Q: The target is an RNA-binding S4 domain-containing protein from Actinomycetes.

Target sequence: MSESVRVDAWLWAVRVYKTRSAATTACRAGHVRIGGDKAKAAQPVRIGDEVRIRIAGFDRILIVRQLLVKRVGAPLAALAAE

Starting antibody Fv, numbered sequentially along each chain: VH: QVQLVQSGAEVKKPGSSVKVSCKASGGSFSKSFVSWVRQAPGQGLEWMGWINADIGMRNYAQKFQGRVIITADESSNTAYMELNSLKSEDTAVYYCAKDLNQDYDYSSDDYELALGIWGQGTMVTVSS VL: DIVLTQTPLSLPVSLGDQASISCRSSQSLLHSNGKTYLHWYLQKPGQSPKLLIYKVSNRASGVPDRFSGSGSGTDFTLKISRVEAEDLGVYFCSQDLQIYGLTFGAGTKLELK

Predicted starting complex, target first:
């Protein structure tokens, strides 16, 4: 029972990025922010954290609702991120 | 074939808590959704929530949000349901049940929660 | 919440009769993926529920072919072609269209006249 998960794994799990590697690259490129700061790929997220993502010139804001450790289909992903 | 064996009957006072266990044999909980369903005497079935420990996800029925905690211990193949702040209307038989899938395809958008395997039920009586 | 309404609430039969039980949903159970998330259970006295039919018409393992399910959208039917003694009990429909809001019908008691 994890209390946190890596932000790059979580973003992949909730289908923001198609691969784990793409999520890691996005973090390293500065496209992912937590609390206004550039997120490290390994940075833990916890339920209630706000994750900001820059994709295709647009910002998305996601709230962590479930600590997914594996990638899921869209119906379950919608329950895990707000 | 998976079998689900639940802990024994309990008698509780109002305001207390109960924790019911559900042990799987012949398989694992970690690749399936495990639900808790209750049935008050002479009444119908009421879904309380599910857990999928393999993906790290829990979901509770709105009625029980804030009072129920569903957990699993993968090392012992045991799921638990804890219900807090018990009231007399919580008197019921509590069932664990799992869907028939043994190797869920999590990339699919087809999540079926038909409850194919049920525990024997645990009577919880809440009285003064 | 999606409400399931079963009719009748009590269905007296003789052995060998055909029986028909209805379940109506307050909204369509057809998902955008083309599948319909309506299931049927039988609970015999003193026993746990047993899955009979899933996704409208698919028989669970070990369920005799005298049980059949049909319907679409909001209206569903369970039929038993020739009722046997072991078929007596309470039948519940259920739905899990949105995997976070499972609900059950109130049940239909199949009993001898």
């Amino acid at each position: 029972m994890s209390e946190s998960v890596r932000v790059d794994a979580w973003l992949w799990a909730v289908r923001v990025y198609k691969t784990r590697s793409a999520a890691t690259t996005a973090c390293r490129a500065g496209h992912v922010r937590i609390g206004g700061d550039k997120a490290k790929a390994a940075q833990p997220v916890r339920i209630g954290d706000e994750v900001r993502i820059r994709i295709a010139g647009f910002d998305r804001i996601l709230i962590v609702r479930q600590l997914l450790v594996k990638r899921v289909g869209a119906p379950l992903a919608a329950l895990a991120a707000e | 074939q998976v079998q689900l064996v639940q802990s024994g009957a309990e008698v509780k006072k109002p305001g207390s808590s109960v924790k019911v266990s559900c042990k799987a044999s012949g398989g694992s909980f970690s690749k399936s959704f495990v639900s808790w369903v209750r049935q008050a005497p002479g009444q119908g079935l009421e879904w309380m929530g599910w857990i999928n420990a393999d993906i790290g996800m829990r979901n509770y029925a709105q009625k029980f949000q804030g009072r129920v905690i569903i957990t699993a211990d993968e090392s012992s193949n045991t799921a638990y349901m804890e219900l807090n702040s018990l009231k007399s209307e919580d008197t019921a038989v509590y069932y664990c049940a799992k869907d028939l899938n043994q190797d869920y395809d999590y990339s699919s958008d087809d999540y079926e929660l038909a409850l194919g395997i049920w525990g024997q039920g645990t009577m919880v009586t809440v009285s003064s | 919440d999606i409400v399931l309404t079963q009719t009748p609430l009590s269905l007296p039969v003789s052995l060998g009769d055909q029986a028909s039980i209805s379940c109506r949903s307050s909204q369509s159970l057809l998902h955008s993926n083309g599948k319909t998330y309506l299931h049927w259970y039988l609970q015999k006295p003193g026993q746990s529920p047993k899955l009979l039919i899933y996704k409208v018409s698919n028989r669970a393992s070990g369920v005799p072919d005298r049980f059949s399910g049909s319907g679409s959208g909001t209206d569903f039917t369970l039929k038993i072609s020739r009722v046997e003694a072991e078929d007596l009990g309470v039948y519940f429909c259920s739905q899990d269209l949105q995997i976070y809001g499972l609900t059950f019908g109130a049940g239909t008691k199949l009993e001898l006249k």

A: All structures and binding outcomes here are computer predictions, not measurements.

Q: What happens with heavy serine 107 to aspartate and heavy serine 108 to glutamine?

A: The pair is predicted to be neutral, so the starting design remains the reference. Both serines only graze target Gly73. Heavy Asp107 forms salt bridges with target Arg15 and Arg71, while heavy Gln108 finds no stable partner. Heavy Phe33 and Tyr111 lose packing, which may offset the charge pairing.

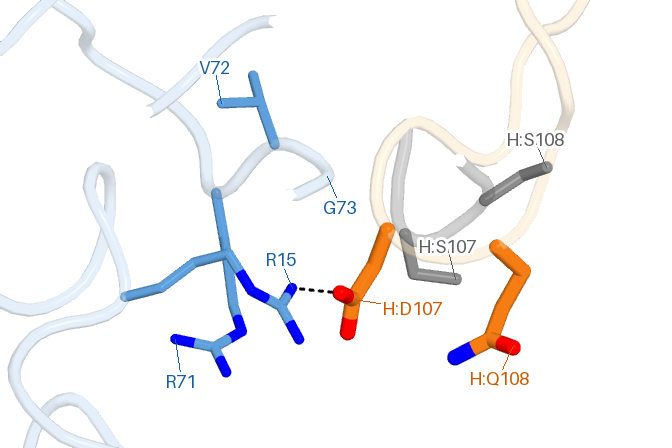
Heavy serine 107 to aspartate and serine 108 to glutamine near target Arg15 and Arg71, with old side chains gray, new ones orange and target residues blue. Only one of the repeated predictions is pictured each time, with dashes for its possible hydrogen bonds; the text follows the consensus of the predictions, so the two can differ.

Q: What about heavy aspartate 54 to glycine, isoleucine 55 to glutamine and serine 107 to tyrosine, with light tyrosine 100 to aspartate?

A: This variant is predicted to weaken binding greatly. In the reference, heavy Asp54 pairs with target Lys70, heavy Ile55 rests against target Leu68 and Val72, and light Tyr100 meets target Leu79. Losing a salt bridge and making hydrophobic contacts polar could be costly, but the variant has no reliable structure to check.

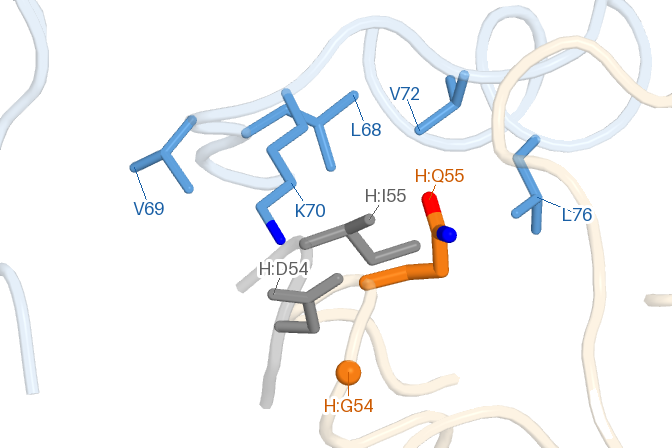
Heavy isoleucine 55 to glutamine and aspartate 54 to glycine, near target Leu68, Lys70 and Val72.

Q: And heavy phenylalanine 33 to tyrosine, glycine 56 to serine, arginine 58 to lysine and tyrosine 106 to phenylalanine?

A: The predicted effect is strongly negative, though each swap looks conservative. Heavy Phe33 originally contacts target Leu76, heavy Arg58 target Met1 and Gln66, and heavy Tyr106 target Val72 and Gly73. Heavy Gly56 only skims the surface. The variant cannot be placed confidently, leaving the cause unclear.

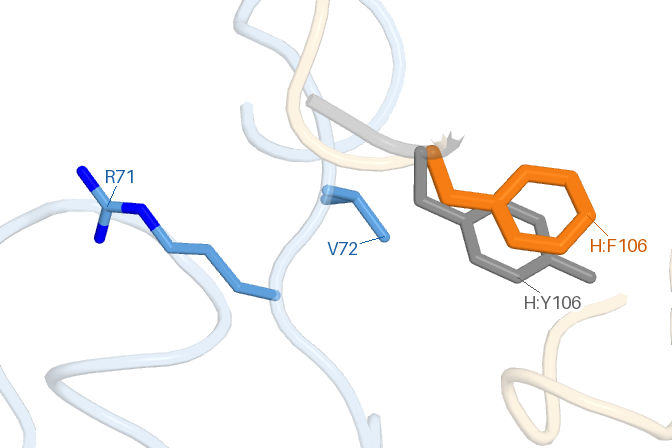
Heavy tyrosine 106 to phenylalanine beside target Arg71 and Val72.

Q: How about heavy arginine 58 to threonine, tyrosine 106 to alanine and aspartate 109 to asparagine, plus light isoleucine 99 to proline?

A: These swaps are expected to hurt. Alanine removes the ring lying against target Val72, and proline may reshape the loop where light Ile99 meets target Pro75, Leu76 and Leu79. Both are only possible causes, since the new arrangement is uncertain.

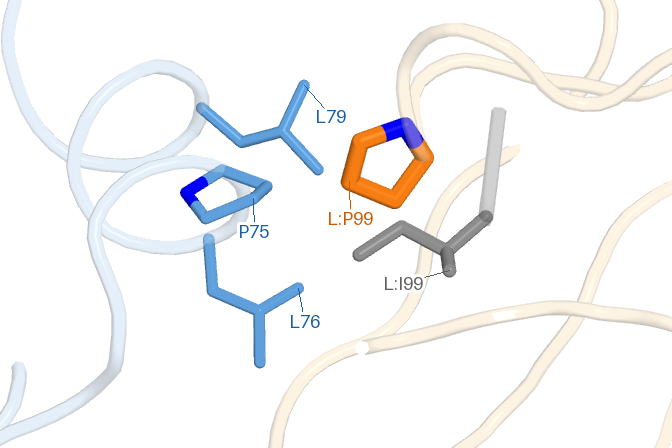
Light isoleucine 99 to proline with target Pro75, Leu76 and Leu79.

Q: What comes of heavy phenylalanine 33 to tryptophan, isoleucine 51 to tyrosine, serine 108 to glycine and aspartate 109 to leucine?

A: Predicted binding is about unchanged. Heavy Leu109 touches target Pro75 as the aspartate does, and the other new residues make no lasting contact. Heavy positions 33 and 50 both let go of target Leu76, a loss this combination apparently tolerates.

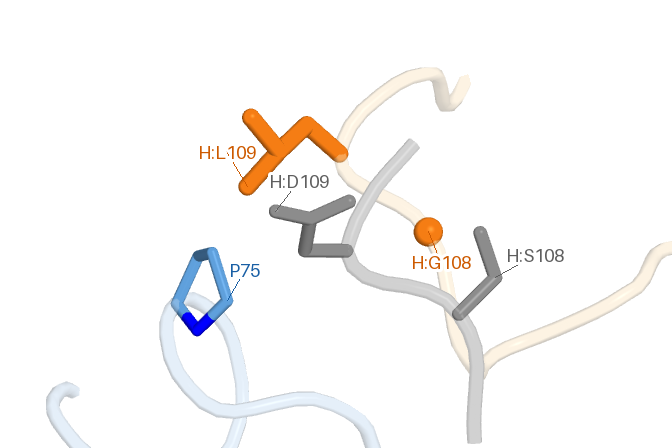
Heavy aspartate 109 to leucine and serine 108 to glycine near target Pro75.

Q: Take heavy serine 107 to tyrosine and aspartate 109 to tyrosine. What follows?

A: The predicted effect is neutral. Heavy Tyr107 reaches target Arg71, and heavy Tyr109 covers target Ala74 as well as Pro75. However, heavy Tyr111 stops packing against target Gly73, and light Ile99 against target Pro75, so the rings may simply trade one contact for another.

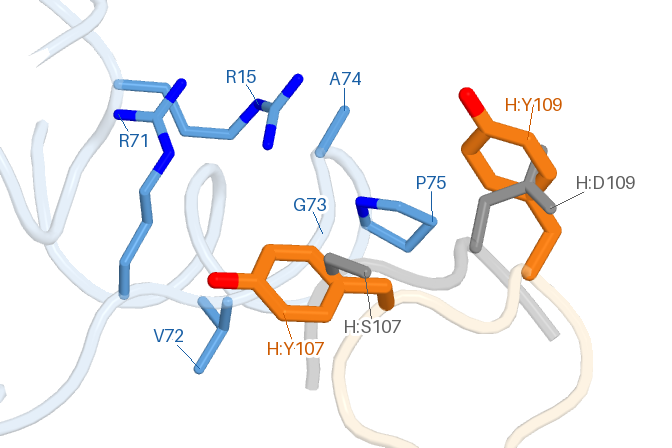
Heavy aspartate 109 and serine 107, each to tyrosine, with target Arg71, Ala74 and Pro75.

Q: And heavy tyrosine 106 to isoleucine with light isoleucine 99 to phenylalanine?

A: That is predicted to be deleterious. The original residues sit against target Val72 and the target helix at Pro75, Leu76 and Leu79, respectively. Both replacements are hydrophobic, so shape may be the problem, though no dependable structure emerges to show it.

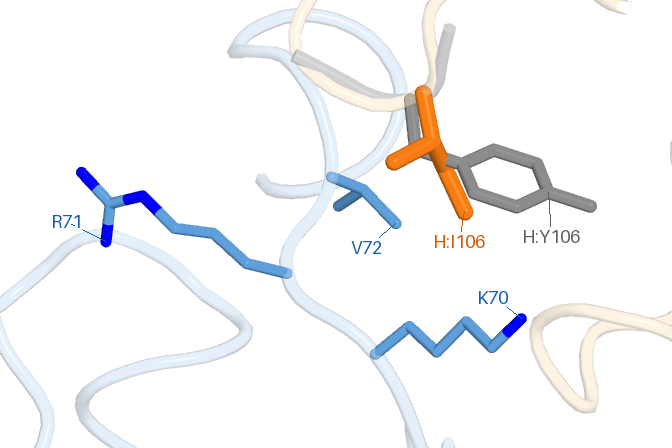
Heavy tyrosine 106 to isoleucine near target Lys70, Arg71 and Val72.

Q: What do heavy isoleucine 55 to leucine and tyrosine 111 to threonine do?

A: They are expected to make little difference. Heavy Leu55 keeps target Leu68 and Val72 and adds Lys70, but loses the backbone hydrogen bond to target Val69. The smaller heavy Thr111 retains target Leu76 while giving up Gly73 and Pro75. A gain and a loss could be cancelling.

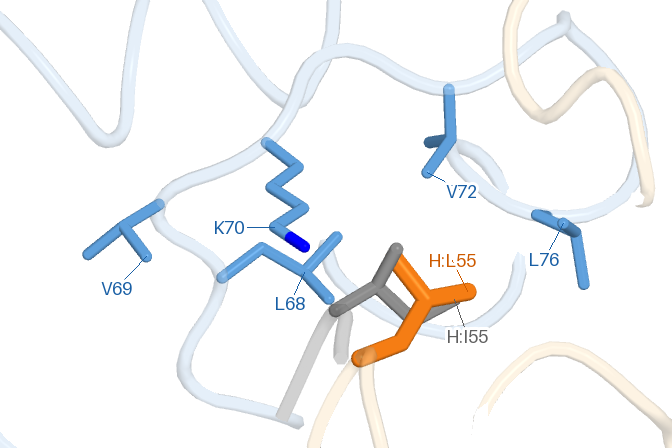
Heavy isoleucine 55 to leucine among target Leu68, Lys70 and Val72.

Q: What about heavy serine 107 to arginine and tyrosine 111 to lysine?

A: This pair is predicted to weaken binding. It removes the tyrosine that hydrogen-bonds to target Gly73 and lies over Pro75 and Leu76. It also adds positive charge to a loop near target Arg71. Repulsion is plausible, but the new contacts are unresolved.

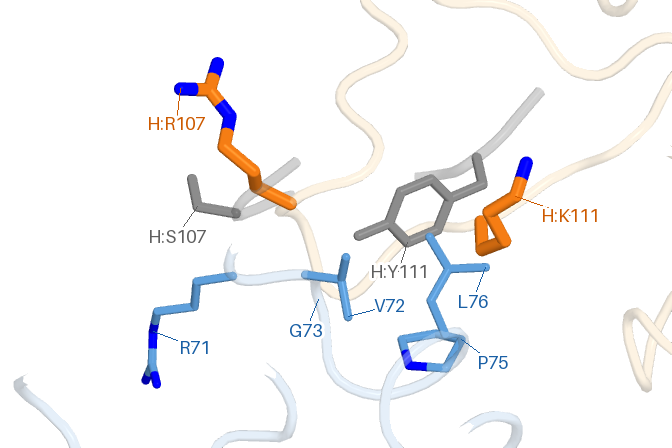
Heavy tyrosine 111 to lysine and serine 107 to arginine, with target Arg71, Gly73 and Pro75.

Q: And heavy arginine 58 to threonine with light isoleucine 99 to methionine?

A: The variant is predicted to be neutral. Heavy Thr58 loses target Met1 but keeps the hydrogen bond to target Gln66, which uses the antibody's backbone and so needs no arginine. Light Met99 merely brushes target Leu79, suggesting that isoleucine's broader helix contact is dispensable here.

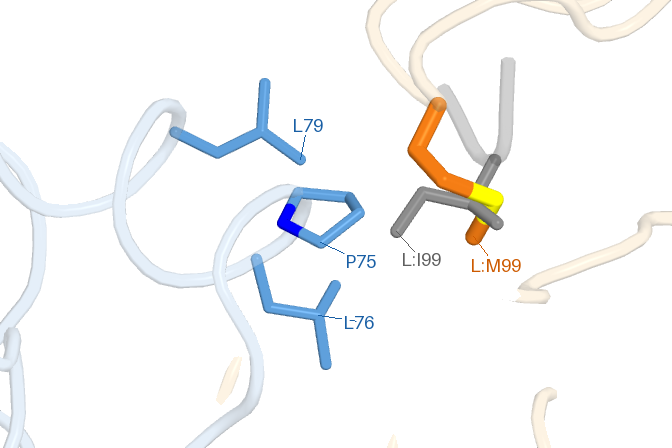
Light isoleucine 99 to methionine beside target Pro75, Leu76 and Leu79.

Q: How do heavy aspartate 54 to proline, tyrosine 106 to glutamate and serine 107 to arginine fare with light tyrosine 100 to lysine?

A: They are expected neither to help nor to hurt, so the reference is still the starting design. The salt bridge to target Lys70 goes, but heavy Glu106 preserves the backbone bond to target Gly73, and light Lys100 still leans on target Leu79. Heavy Arg107 has no settled contact, and its presence here argues against arginine being harmful in every setting.

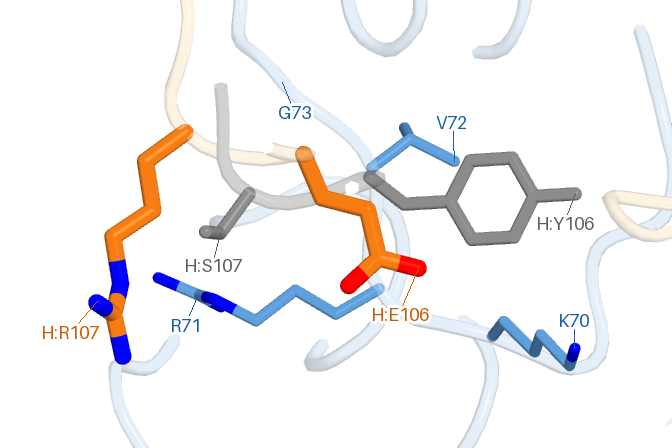
Heavy tyrosine 106 to glutamate and serine 107 to arginine along target Lys70 to Gly73.

Q: What of heavy asparagine 52 to isoleucine and isoleucine 55 to leucine?

A: The predicted effect is positive, and this variant becomes the reference. Heavy Asn52 has no stable contact, whereas Ile52 sets a hydrophobic side chain against target Leu76. Heavy Leu55 again touches target Leu68, Lys70 and Val72. The new helix contact is a plausible cause, although neither swap appears alone.

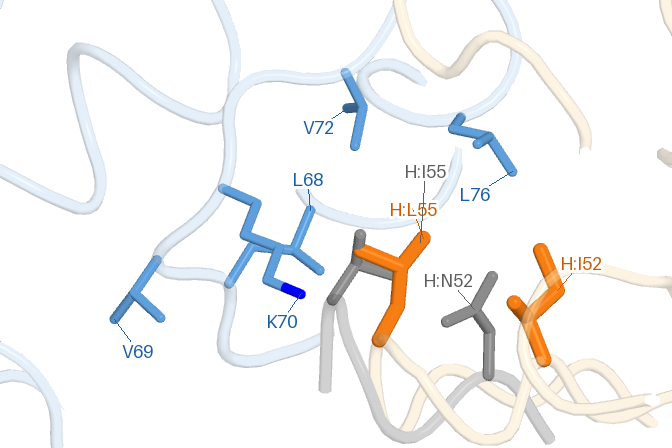
Heavy isoleucine 55 to leucine and asparagine 52 to isoleucine, with target Leu68, Val72 and Leu76.

Q: From there, what about heavy tryptophan 50 to leucine, serine 107 to glutamine and serine 108 to threonine, plus light tyrosine 100 to tryptophan?

A: These are expected to hurt badly. In the reference, heavy Trp50 and light Tyr100 both press against target Leu79, and the tyrosine also hydrogen-bonds to the backbone of target Pro75. The serines contribute little contact. Resizing both aromatics may spoil the fit, but the variant's placement is too uncertain to tell.

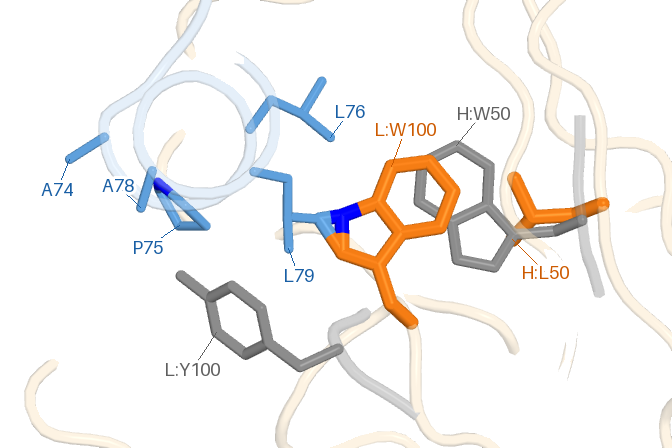
Light tyrosine 100 to tryptophan and heavy tryptophan 50 to leucine around target Pro75 and Leu79.

Q: And heavy aspartate 54 to glutamate, glycine 56 to aspartate and tyrosine 111 to arginine, with light isoleucine 99 to leucine?

A: The set is predicted to strengthen binding, and all four swaps enter the reference. Heavy Asp109 gains a hydrogen bond to the backbone of target Ala74. Yet heavy Glu54 lacks the salt bridge to target Lys70, heavy Asp56 hardly reaches target Met1, and heavy Arg111 and light Leu99 keep only target Pro75. The contacts do not readily explain the gain.

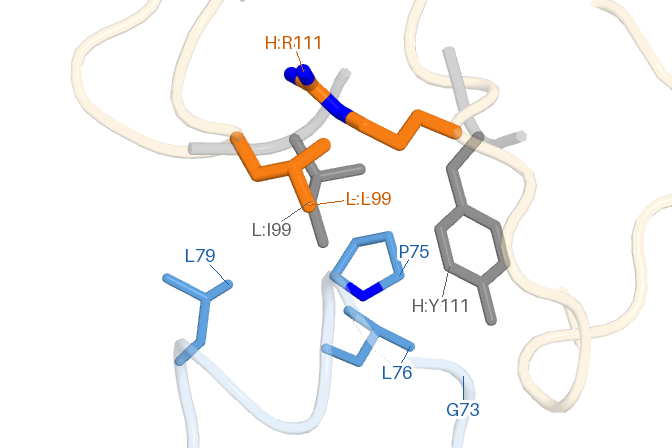
Light isoleucine 99 to leucine and heavy tyrosine 111 to arginine near target Pro75, Leu76 and Leu79.

Q: What happens with heavy aspartate 56 to glycine and serine 107 to glycine?

A: The predicted effect is negative, so the reference stands. Neither position has more than glancing contact before or after, but heavy Tyr106 comes away from target Val72. Glycines may loosen the loops that hold neighbouring residues in place.

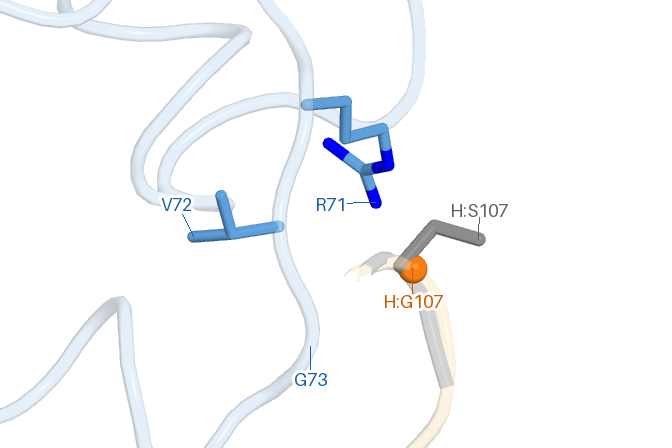
Heavy serine 107 to glycine beside target Arg71, Val72 and Gly73.

Q: How about heavy methionine 57 to phenylalanine with light asparagine 33 to aspartate?

A: This is predicted to be beneficial, and both swaps carry forward. Heavy Phe57 keeps target Gln66, Leu76 and Leu79 and exchanges Leu68 for Ala80, while the backbone of heavy Asp56 gains a hydrogen bond to target Gln66. The ring may suit the hydrophobic helix face. Light position 33 makes no persistent contact either way, though a longer-range charge effect remains possible.

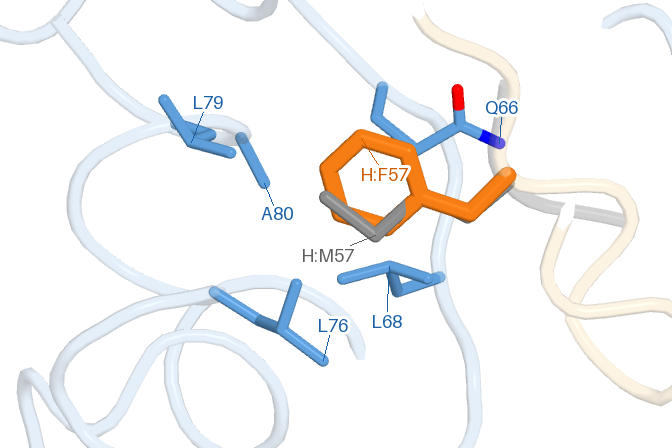
Heavy methionine 57 to phenylalanine with target Gln66, Leu76, Leu79 and Ala80.

Q: And heavy tryptophan 50 to leucine, aspartate 56 to leucine, phenylalanine 57 to leucine and tyrosine 106 to lysine?

A: They are predicted to be severely deleterious, and the reference holds. Heavy Trp50 and Phe57 lose the rings that meet target Leu79, and lysine replaces a ring lying against target Lys70 and Val72. Poorer packing and charge repulsion could both contribute, but there is no trustworthy model of this complex.

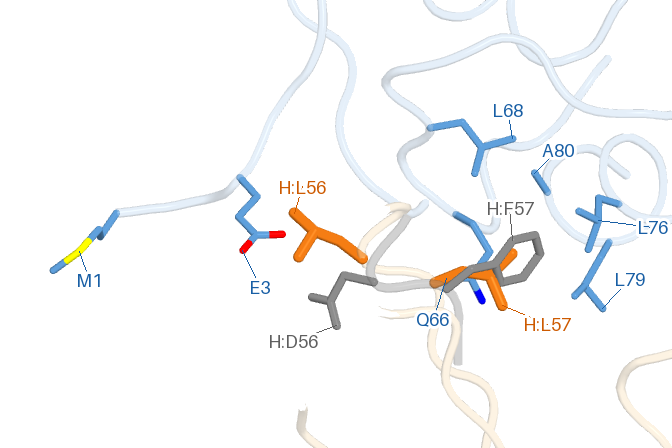
Heavy phenylalanine 57 and aspartate 56, each to leucine, near target Gln66, Leu76 and Leu79.

Q: Which design is best overall?

A: The reference that gains heavy Phe57 and light Asp33, on top of heavy Ile52, Glu54, Leu55, Asp56 and Arg111 and light Leu99. Its predicted binding is far better than the starting design's, with moderate confidence in the modelled interface.

Final sequence: VH: QVQLVQSGAEVKKPGSSVKVSCKASGGSFSKSFVSWVRQAPGQGLEWMGWIIAELDFRNYAQKFQGRVIITADESSNTAYMELNSLKSEDTAVYYCAKDLNQDYDYSSDDRELALGIWGQGTMVTVSS VL: DIVLTQTPLSLPVSLGDQASISCRSSQSLLHSDGKTYLHWYLQKPGQSPKLLIYKVSNRASGVPDRFSGSGSGTDFTLKISRVEAEDLGVYFCSQDLQLYGLTFGAGTKLELK

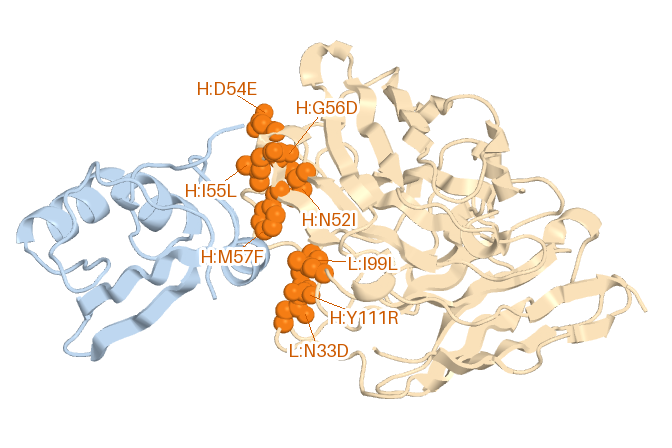
The whole final complex, with the target pale blue, the antibody pale orange and side chains that differ from the start as orange spheres.

Q: What does this target want from a binder?

A: The predictions favor hydrophobic cover for its helix: heavy Phe33 and Ile52 on target Leu76, heavy Trp50 and light Tyr100 on target Leu79, and heavy Phe57 across both. Light Leu99 and heavy Arg111 cover target Pro75. Along the adjoining loop, they favor aliphatic heavy Leu55 against target Leu68 and Lys70, and aromatic heavy Tyr106 against target Lys70 and Val72. Hydrogen bonds involving backbone atoms link heavy Asp56, Tyr106 and Asp109 to target Gln66, Gly73 and Ala74, respectively.

They disfavor combinations that shrink heavy Trp50, put polar residues at both heavy 55 and light 100, or place glycine at both heavy 56 and 107. Most variants replacing heavy Tyr106 also fare poorly. Because the swaps come in groups, these preferences are firmer for combinations than for any single residue.